Client: The target is an archaeal DUF3303 domain-containing protein, or possibly one domain of it: MKYLLFWEQKEMDPAERAEFSRGAREERRDEERFGKVVLPPHFYATYKGVTVVEIDDPKQLANRMALVAPYTRIRAVPLVRSTMFSESAEELGRA

The starting design is a 91-residue minibinder: DSDEEEEEKEFKQAVKNMIEQAKYVLENIKKSGLSKEKKKYIIENVIENLILQIVSLSGNPENDELVKELKKLIKALSDLEDDLDDEDDDD

Backbone model:
Amino acid sequence: MKYLLFWEQKEMDPAERAEFSRGAREERRDEERFGKVVLPPHFYATYKGVTVVEIDDPKQLANRMALVAPYTRIRAVPLVRSTMFSESAEELGRA
Amino acid sequence: DSDEEEEEKEFKQAVKNMIEQAKYVLENIKKSGLSKEKKKYIIENVIENLILQIVSLSGNPENDELVKELKKLIKALSDLEDDLDDEDDDD
């Protein structure tokens, strides 16, 4: 299952930023605990961004929230492929 | 089955996965080695995500059962957060 993660970071001092960066490295190394990154983190505003992840185990979302607390708030929104657009185009190609 | 029915089914399954995530937090957060402030932050973040799902599911009677379960989890998580605060009142 894919999830769009909207995240918001608080301002961090250099020590907090270093700790956060270390955790982000752990995240990339451990897909079993945190799920697979599909779209790497992207900002859309100051301190606000999005990531897309693939979650196979519900614990993986909880682990992500624990990893970034208290520096980052995560809002997880399910992503479901729209069949009206992508599959309609594919079906047209097969017909 | 229409393509719209398959989309709705996948969406419901993704929400069920989020329900299982919330249950995992509910069962394990209190006995974790995390600080009280981190526990509360995680609980509040999970509650916020469940509320977002209720908003997304509202307006379709087929989703009423999922919405009821989401509301029960939100209440359970809120009660758990209150229990963490009560532990502090002893100080």
């Amino acid at each position: 299952m894919k999830y769009l993660l909207f995240w918001e970071q608080k301002e961090m001092d250099p020590a907090e930023r270093a700790e956060f960066s270390r955790g982000a490295r752990e995240e990339r190394r451990d897909e079993e605990r945190f799920g697979k990154v599909v779209l790497p983190p992207h900002f859309y505003a100051t301190y606000k961004g999005v990531t897309v992840v693939e979650i196979d185990d519900p614990k993986q979302l909880a682990n992500r929230m624990a990893l970034v607390a208290p520096y980052t708030r995560i809002r997880a929104v399910p992503l479901v492929r729209s069949t009206m657009f992508s599959e309609s185009a594919e079906e047209l190609g097969r017909a | 089955d229409s393509d719209e029915e398959e989309e709705e089914k996948e969406f419901k399954q993704a929400v069920k996965n989020m329900i299982e995530q919330a249950k995992y937090v509910l069962e394990n957060i209190k006995k974790s080695g995390l600080s009280k402030e981190k526990k509360k932050y995680i609980i509040e973040n999970v509650i916020e995500n469940l509320i977002l799902q209720i908003v997304s599911l509202s307006g379709n009677p087929e989703n009423d059962e999922l919405v009821k379960e989401l509301k029960k989890l939100i209440k359970a998580l809120s009660d758990l957060e209150d229990d963490l605060d009560d532990e502090d009142d002893d100080d």

Where is the site?

Consultant: It spans the target's helical stretch from Pro58 to Leu67, the loop at Ala69 and Pro70, strand residues including Tyr3 and Thr72 to Ala76, and the segment from Pro78 to Glu87. All structures and outcomes here are computed, not measured. Mutations are always in the binder, and each mutant is built on and compared with the incumbent, the best design so far.

Client: The starting design has no reliable pose, so no contacts to go by. Do p.Phe11Met in helix 1 and p.Lys38Ala in helix 2 make it stick better?

Consultant: No, predicted binding gets worse. The mutant has no reliable pose either, so contacts cannot say why.

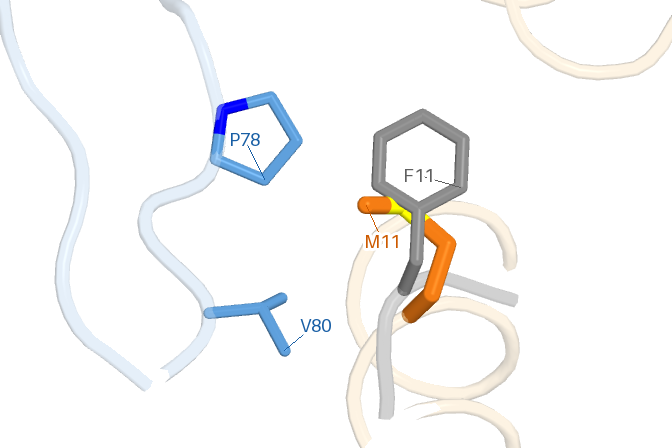
p.Phe11Met near target Pro78 and Val80, with old side chains gray, new ones orange and target residues blue. The close-ups each come from a single predicted structure, whose polar contacts are dashed; the description keeps to bonds found in a majority of the models.

Client: How do p.Ile42Thr and p.Asn45Gln look, both in helix 2 of that same unplaced design?

Consultant: Promising: predicted binding improves, and this becomes the incumbent. Thr42 rests on target Ala66, while Gln45 lies against target Met65 and hydrogen-bonds to the backbone of Met65 and Ile74. Glutamine's extra reach may help anchor the helix, though the mutations share the credit.

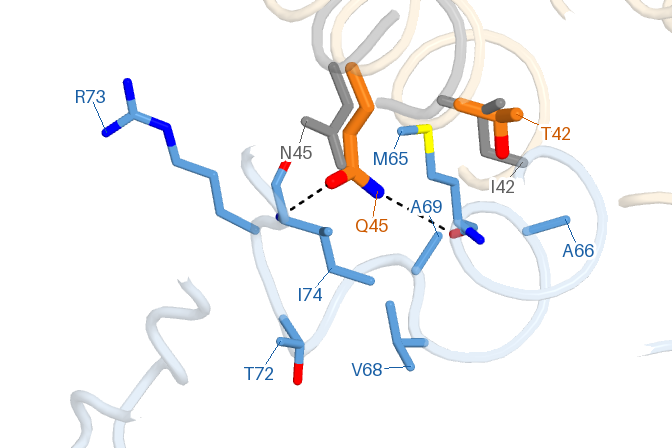
p.Ile42Thr and p.Asn45Gln with target Met65, Ala66 and Ile74.

Client: Gln21 in helix 1 sits against target Pro58, Leu61 and Ala62. Should I expect p.Gln21Trp to leave binding intact or change it?

Consultant: Expect a change for the worse. The pose becomes uncertain, perhaps because a rigid indole is too bulky for that patch.

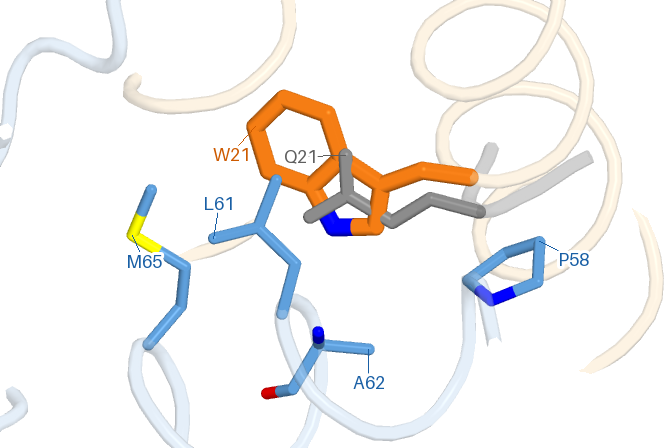
p.Gln21Trp with target Pro58, Leu61, Ala62 and Met65.

Client: Tyr24 in helix 1 covers target Lys59 and Ala62. Asn49 in helix 2 touches target Met65 and Arg75 and hydrogen-bonds to the backbone of Ile74 and Ala76. Are p.Tyr24Gln and p.Asn49Gln likely to hurt?

Consultant: Yes, badly, in the prediction, and no dependable pose remains. Losing the ring could cost packing, and a longer amide could overshoot the target's strand.

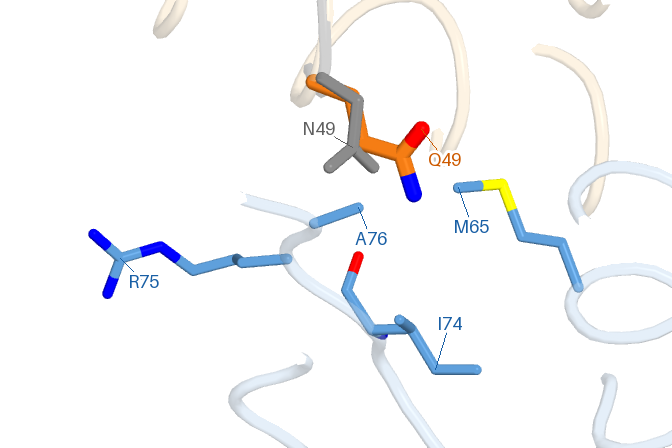
p.Asn49Gln overlaid on the incumbent's pose, with target Met65 and Ile74 to Ala76.

Client: Lys38 touches target Ala69 and hydrogen-bonds to the backbone of Ala66, Leu67 and Ala69. Classify p.Lys38Tyr with p.Asn49Glu, again at the strand-binding asparagine: enhancing, reducing or neutral?

Consultant: Strongly affinity-reducing, as modelled, with no clear docking. Glutamate cannot donate hydrogen bonds as asparagine does, and tyrosine may fit poorly among the carbonyls lysine reaches. Either could be responsible.

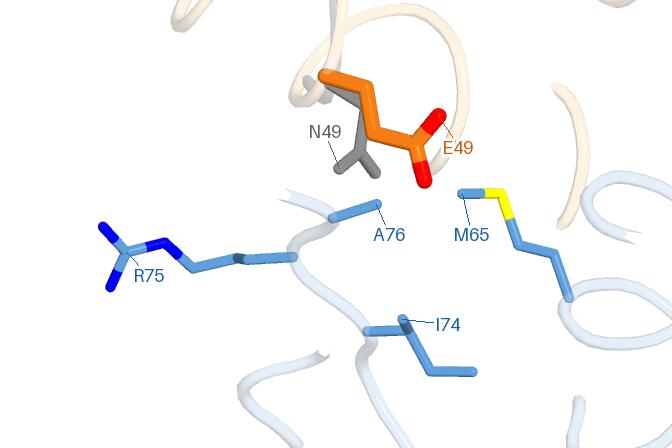
p.Asn49Glu overlaid on the incumbent's pose, with target Met65 and Ile74 to Ala76.

Client: Between them, Gln45 and Asn49 bond to the target backbone at Met65, Ile74 and Ala76. After p.Gln45Tyr and p.Asn49Gln, does binding go down?

Consultant: Yes, predicted binding falls steeply and the pose is unresolved. Changing both amides probably disrupts hydrogen bonds that depend on exact length and direction.

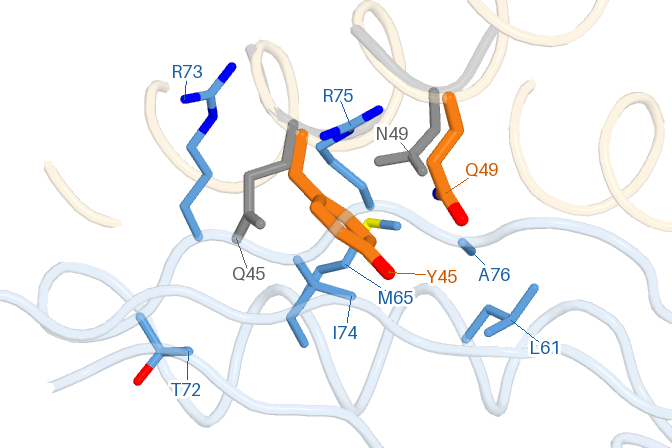
p.Gln45Tyr and p.Asn49Gln overlaid on the incumbent's pose, with target Met65, Ile74 and Ala76.

Client: Glu20 in helix 1 touches target Pro58. Tyr41 in helix 2 lies over target Ala69, Pro70, Thr72 and Arg73, bonding to the backbone of the last two. Do p.Glu20Tyr and p.Tyr41Ile improve binding?

Consultant: No, computed binding weakens, with no trustworthy pose. Branched isoleucine may suit that loop poorly, or the new tyrosine may crowd Pro58.

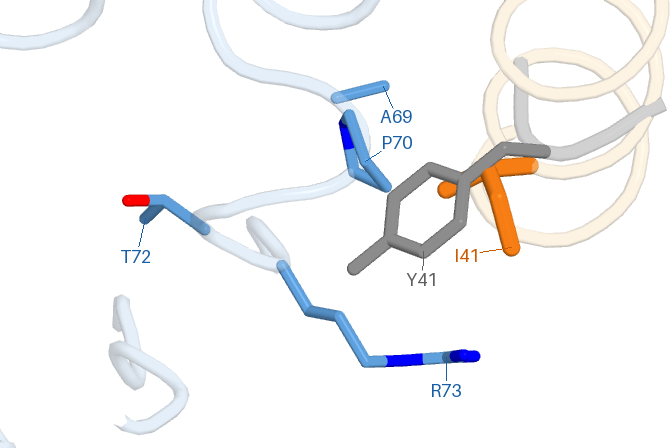
p.Tyr41Ile with target Ala69, Pro70, Thr72 and Arg73.

Client: Leu34, in a binder loop, grazes target Ala66. How does p.Leu34Phe look with p.Tyr41Asn, replacing that same tyrosine?

Consultant: Unremarkable, with predicted binding about unchanged. Phe34 settles on Ala66, and Asn41 keeps only target Ala69 and Pro70. Target Arg73 gains a salt bridge from binder Glu44 and packing from Gln45, which may offset the tyrosine's lost contacts.

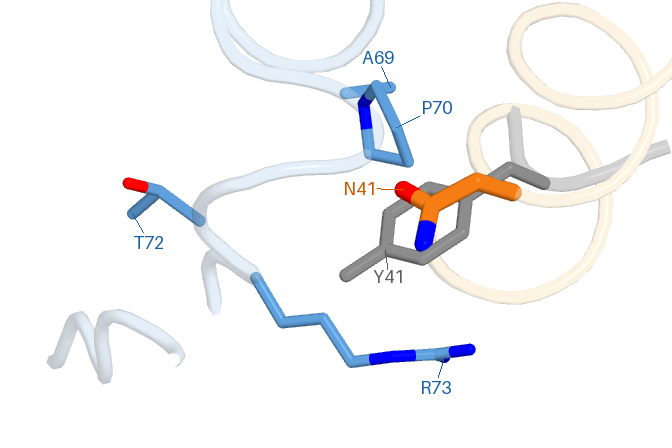
p.Tyr41Asn with target Ala69, Pro70, Thr72 and Arg73.

Client: Ala14 in helix 1 nestles against target Met1 and Pro78, and its backbone hydrogen-bonds to target Tyr3. Does p.Ala14Ile leave binding intact?

Consultant: It changes predicted binding greatly for the worse, and the docking becomes unreliable. The helix seems to approach so closely here that isoleucine would push it away.

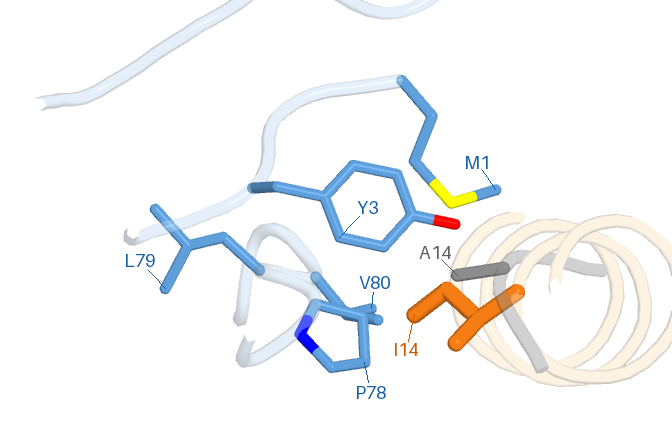
p.Ala14Ile with target Met1, Tyr3, Pro78 and Val80.

Client: Gln45 bonds to the backbone of target Met65 and Ile74, and Glu48, a turn along, forms a salt bridge with target Arg73. Are p.Gln45Leu and p.Glu48Gln likely to hurt?

Consultant: Yes, the predicted loss is large, leaving no convincing pose. Leucine's side chain cannot hydrogen-bond and glutamine has no charge, so two polar anchors probably go at once.

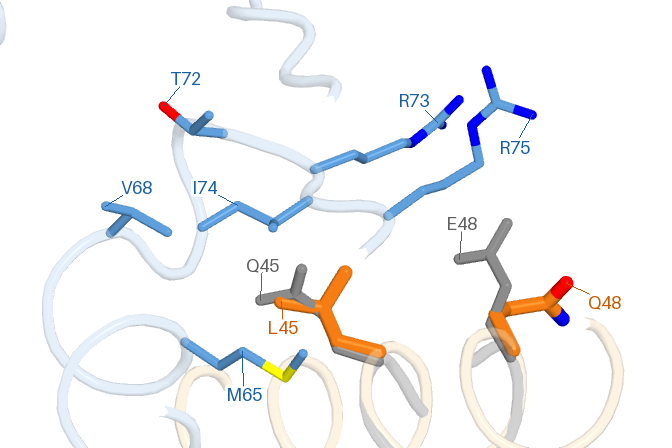
p.Gln45Leu and p.Glu48Gln with target Met65, Arg73 and Ile74.

Client: Asp3, early in helix 1, sits near the like charge of target Glu87. How would you classify p.Asp3Tyr?

Consultant: Neutral, by prediction. Tyr3 of the binder just brushes target Thr83. The repulsion it removes is probably weak at this edge of the interface.

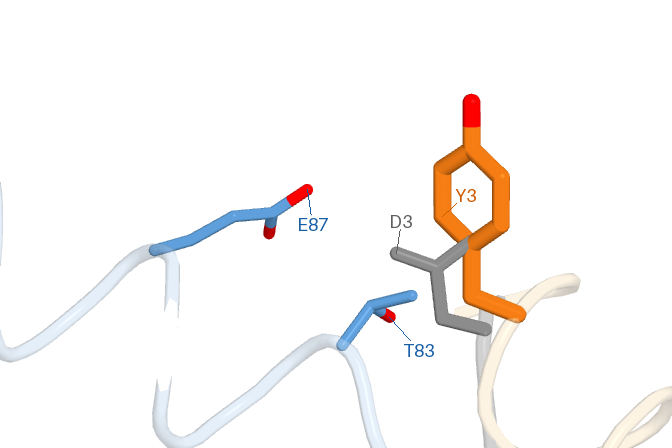
p.Asp3Tyr with target Thr83 and Glu87.

Client: Gln53 in helix 2 leans on target Pro78. Does binding drop after p.Gln53Ile?

Consultant: Yes, it is predicted to drop, and the pose becomes doubtful. A shorter, branched, nonpolar side chain may be a poor match beside the target's strand.

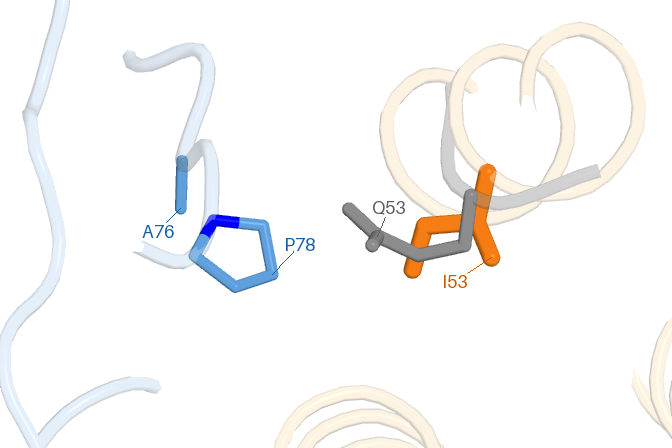
p.Gln53Ile with target Ala76 and Pro78.

Client: Its neighbor Leu52 rests on target Arg75. Does p.Leu52Ile make the binder stick better?

Consultant: No, modelled binding stays roughly where it is. Ile52 also rests on Arg75, so either hydrocarbon shape appears to serve.

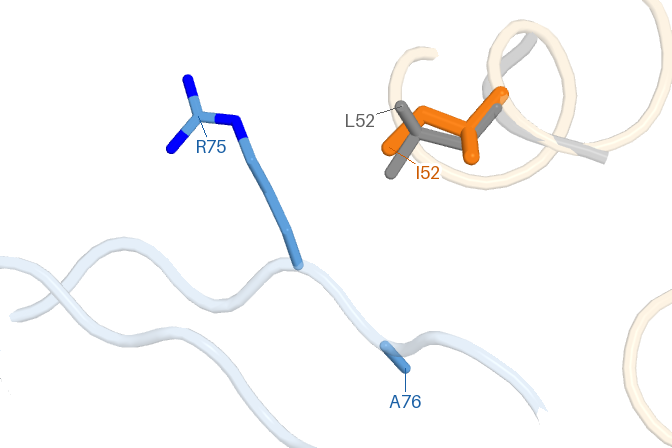
p.Leu52Ile with target Arg75 and Ala76.

Client: Back to Glu48, the partner of target Arg73. How does p.Glu48Gly look alone?

Consultant: Poor; predicted binding deteriorates and the placement is uncertain. This suggests the salt bridge matters, although glycine may also loosen the helix.

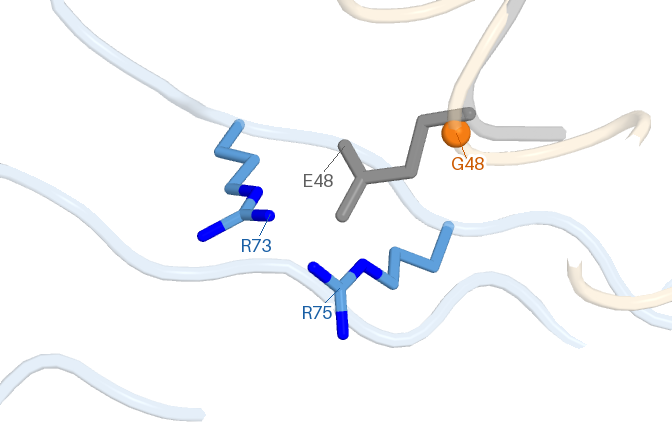
p.Glu48Gly with target Arg73 and Arg75.

Client: In helix 1, Asn17 only skims target Met1, Tyr3 and Pro58, while Gln21 meets target Pro58, Leu61 and Ala62. Should p.Asn17Val with p.Gln21Met change binding?

Consultant: Yes, greatly for the better in the prediction, and this is the new incumbent. Val17 packs against target Tyr3 and Pro58. Met21 keeps glutamine's contacts and adds target Met65, which binder Thr42 now touches too. This largely nonpolar patch probably prefers hydrophobic side chains to amides, and methionine can bend to fit where tryptophan cannot. Neither mutation can be credited alone.

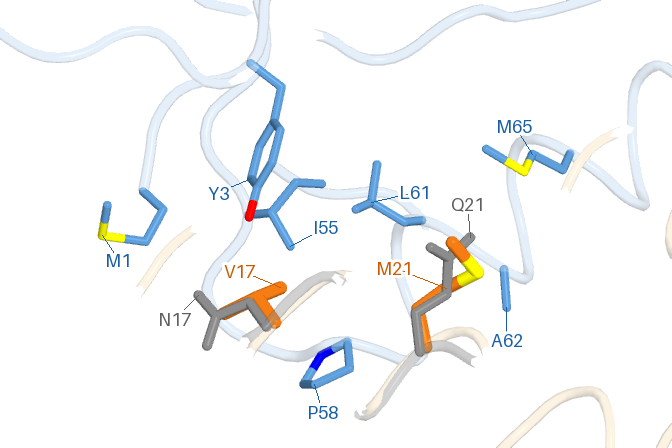
p.Asn17Val and p.Gln21Met with target Tyr3, Pro58, Leu61, Ala62 and Met65.

Client: Glu20 still touches target Pro58, and Tyr41 covers target Ala69, Pro70, Thr72 and Arg73, bonding to the Arg73 backbone. Are p.Glu20Gln and p.Tyr41Phe likely to hurt?

Consultant: No, the predicted interaction stays about the same. Both keep their packing, although the hydrogen bond from position 41 goes, as do those from binder Lys38 to target Ala66 and Leu67. The glutamate's charge and the tyrosine's hydroxyl look dispensable.

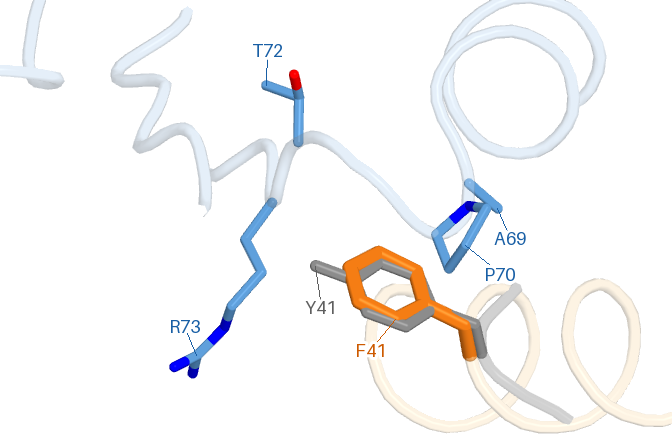
p.Tyr41Phe with target Ala69, Pro70, Thr72 and Arg73.

Client: Val17 contacts target Tyr3 and Pro58, and Glu20 shares that proline. How do you classify p.Val17Leu with p.Glu20Leu?

Consultant: Neutral for predicted affinity. Leu17 additionally reaches target Ile55, and Leu20 stays on Pro58. Binder Met18 picks up target Leu61, while Thr42 loses target Met65. The extra hydrocarbon seems to rearrange the packing without improving it.

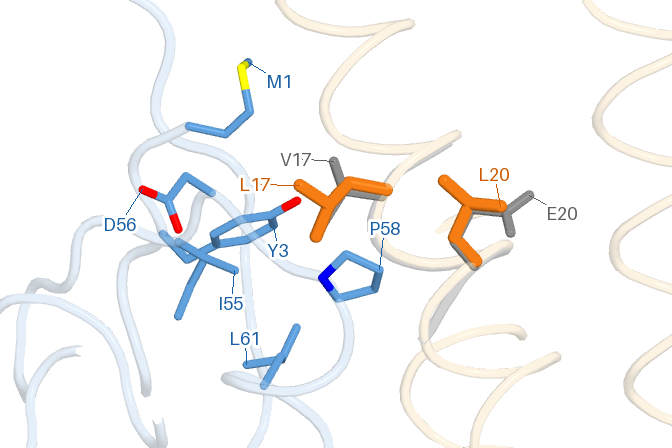
p.Val17Leu and p.Glu20Leu with target Tyr3, Ile55, Pro58 and Leu61.

Client: Lys38 touches target Ala69 and bonds to the backbone of Ala66, Leu67 and Ala69. After p.Lys38His, does binding go down?

Consultant: No, predicted binding goes up, so this mutant becomes the incumbent. His38 keeps the Ala66 bond and lies against target Pro70. Binder Val25, Gln45 and Val46 gain packing on target Ala62, Ile74 and Met65, respectively. Meanwhile binder Glu37 leaves Pro70, and Tyr41 loses target Thr72 and its bond to Arg73. A compact ring that still donates a hydrogen bond may let the helices seat better.

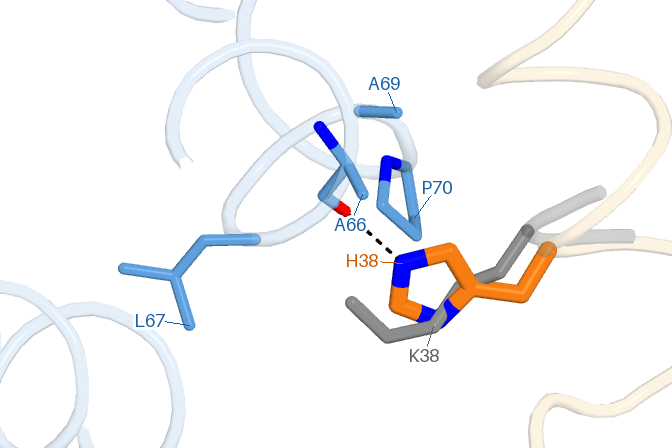
p.Lys38His with target Ala66, Leu67, Ala69 and Pro70.

Client: Which design is best overall?

Consultant: That one, carrying p.Asn17Val, p.Gln21Met, p.Lys38His, p.Ile42Thr and p.Asn45Gln. Its interface is confidently modelled, and its predicted binding is far better than the starting design's.

Its sequence is: DSDEEEEEKEFKQAVKVMIEMAKYVLENIKKSGLSKEHKKYTIEQVIENLILQIVSLSGNPENDELVKELKKLIKALSDLEDDLDDEDDDD

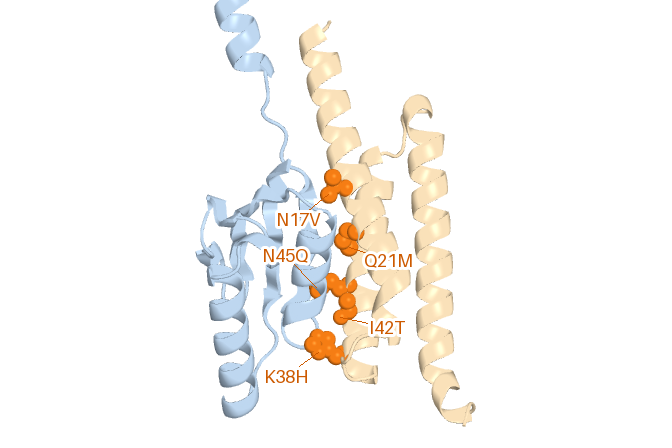
The final complex, target pale blue and binder pale orange, with side chains that differ from the start as orange spheres.

Client: So what does this target want from a binder?

Consultant: The predictions favor one helix supplying close nonpolar packing and another supplying well-placed polar groups. In helix 1, that means small Ala14 by target Tyr3 and Pro78, valine or leucine at 17, and flexible Met21 on the patch from target Pro58 to Met65. Tyr24 adds cover over target Lys59 and Ala62.

In helix 2, they favor Gln45 and Asn49 for bonding to the target backbone, Glu48 opposite target Arg73, and Gln53, which in the final model bonds to the backbone of target Ala76. His38 and Thr42 suit the region around target Ala66. The evidence for 17, 24, 42, 45 and 49 comes only from paired mutations.

Binder positions 3, 20, 41 and 52 accept some substitutions without predicted gain. The predictions argue against bulk at 14, tryptophan at 21, isoleucine at 53, stripping the side chain from 48, and replacing the amides at 45 and 49, even with a close relative.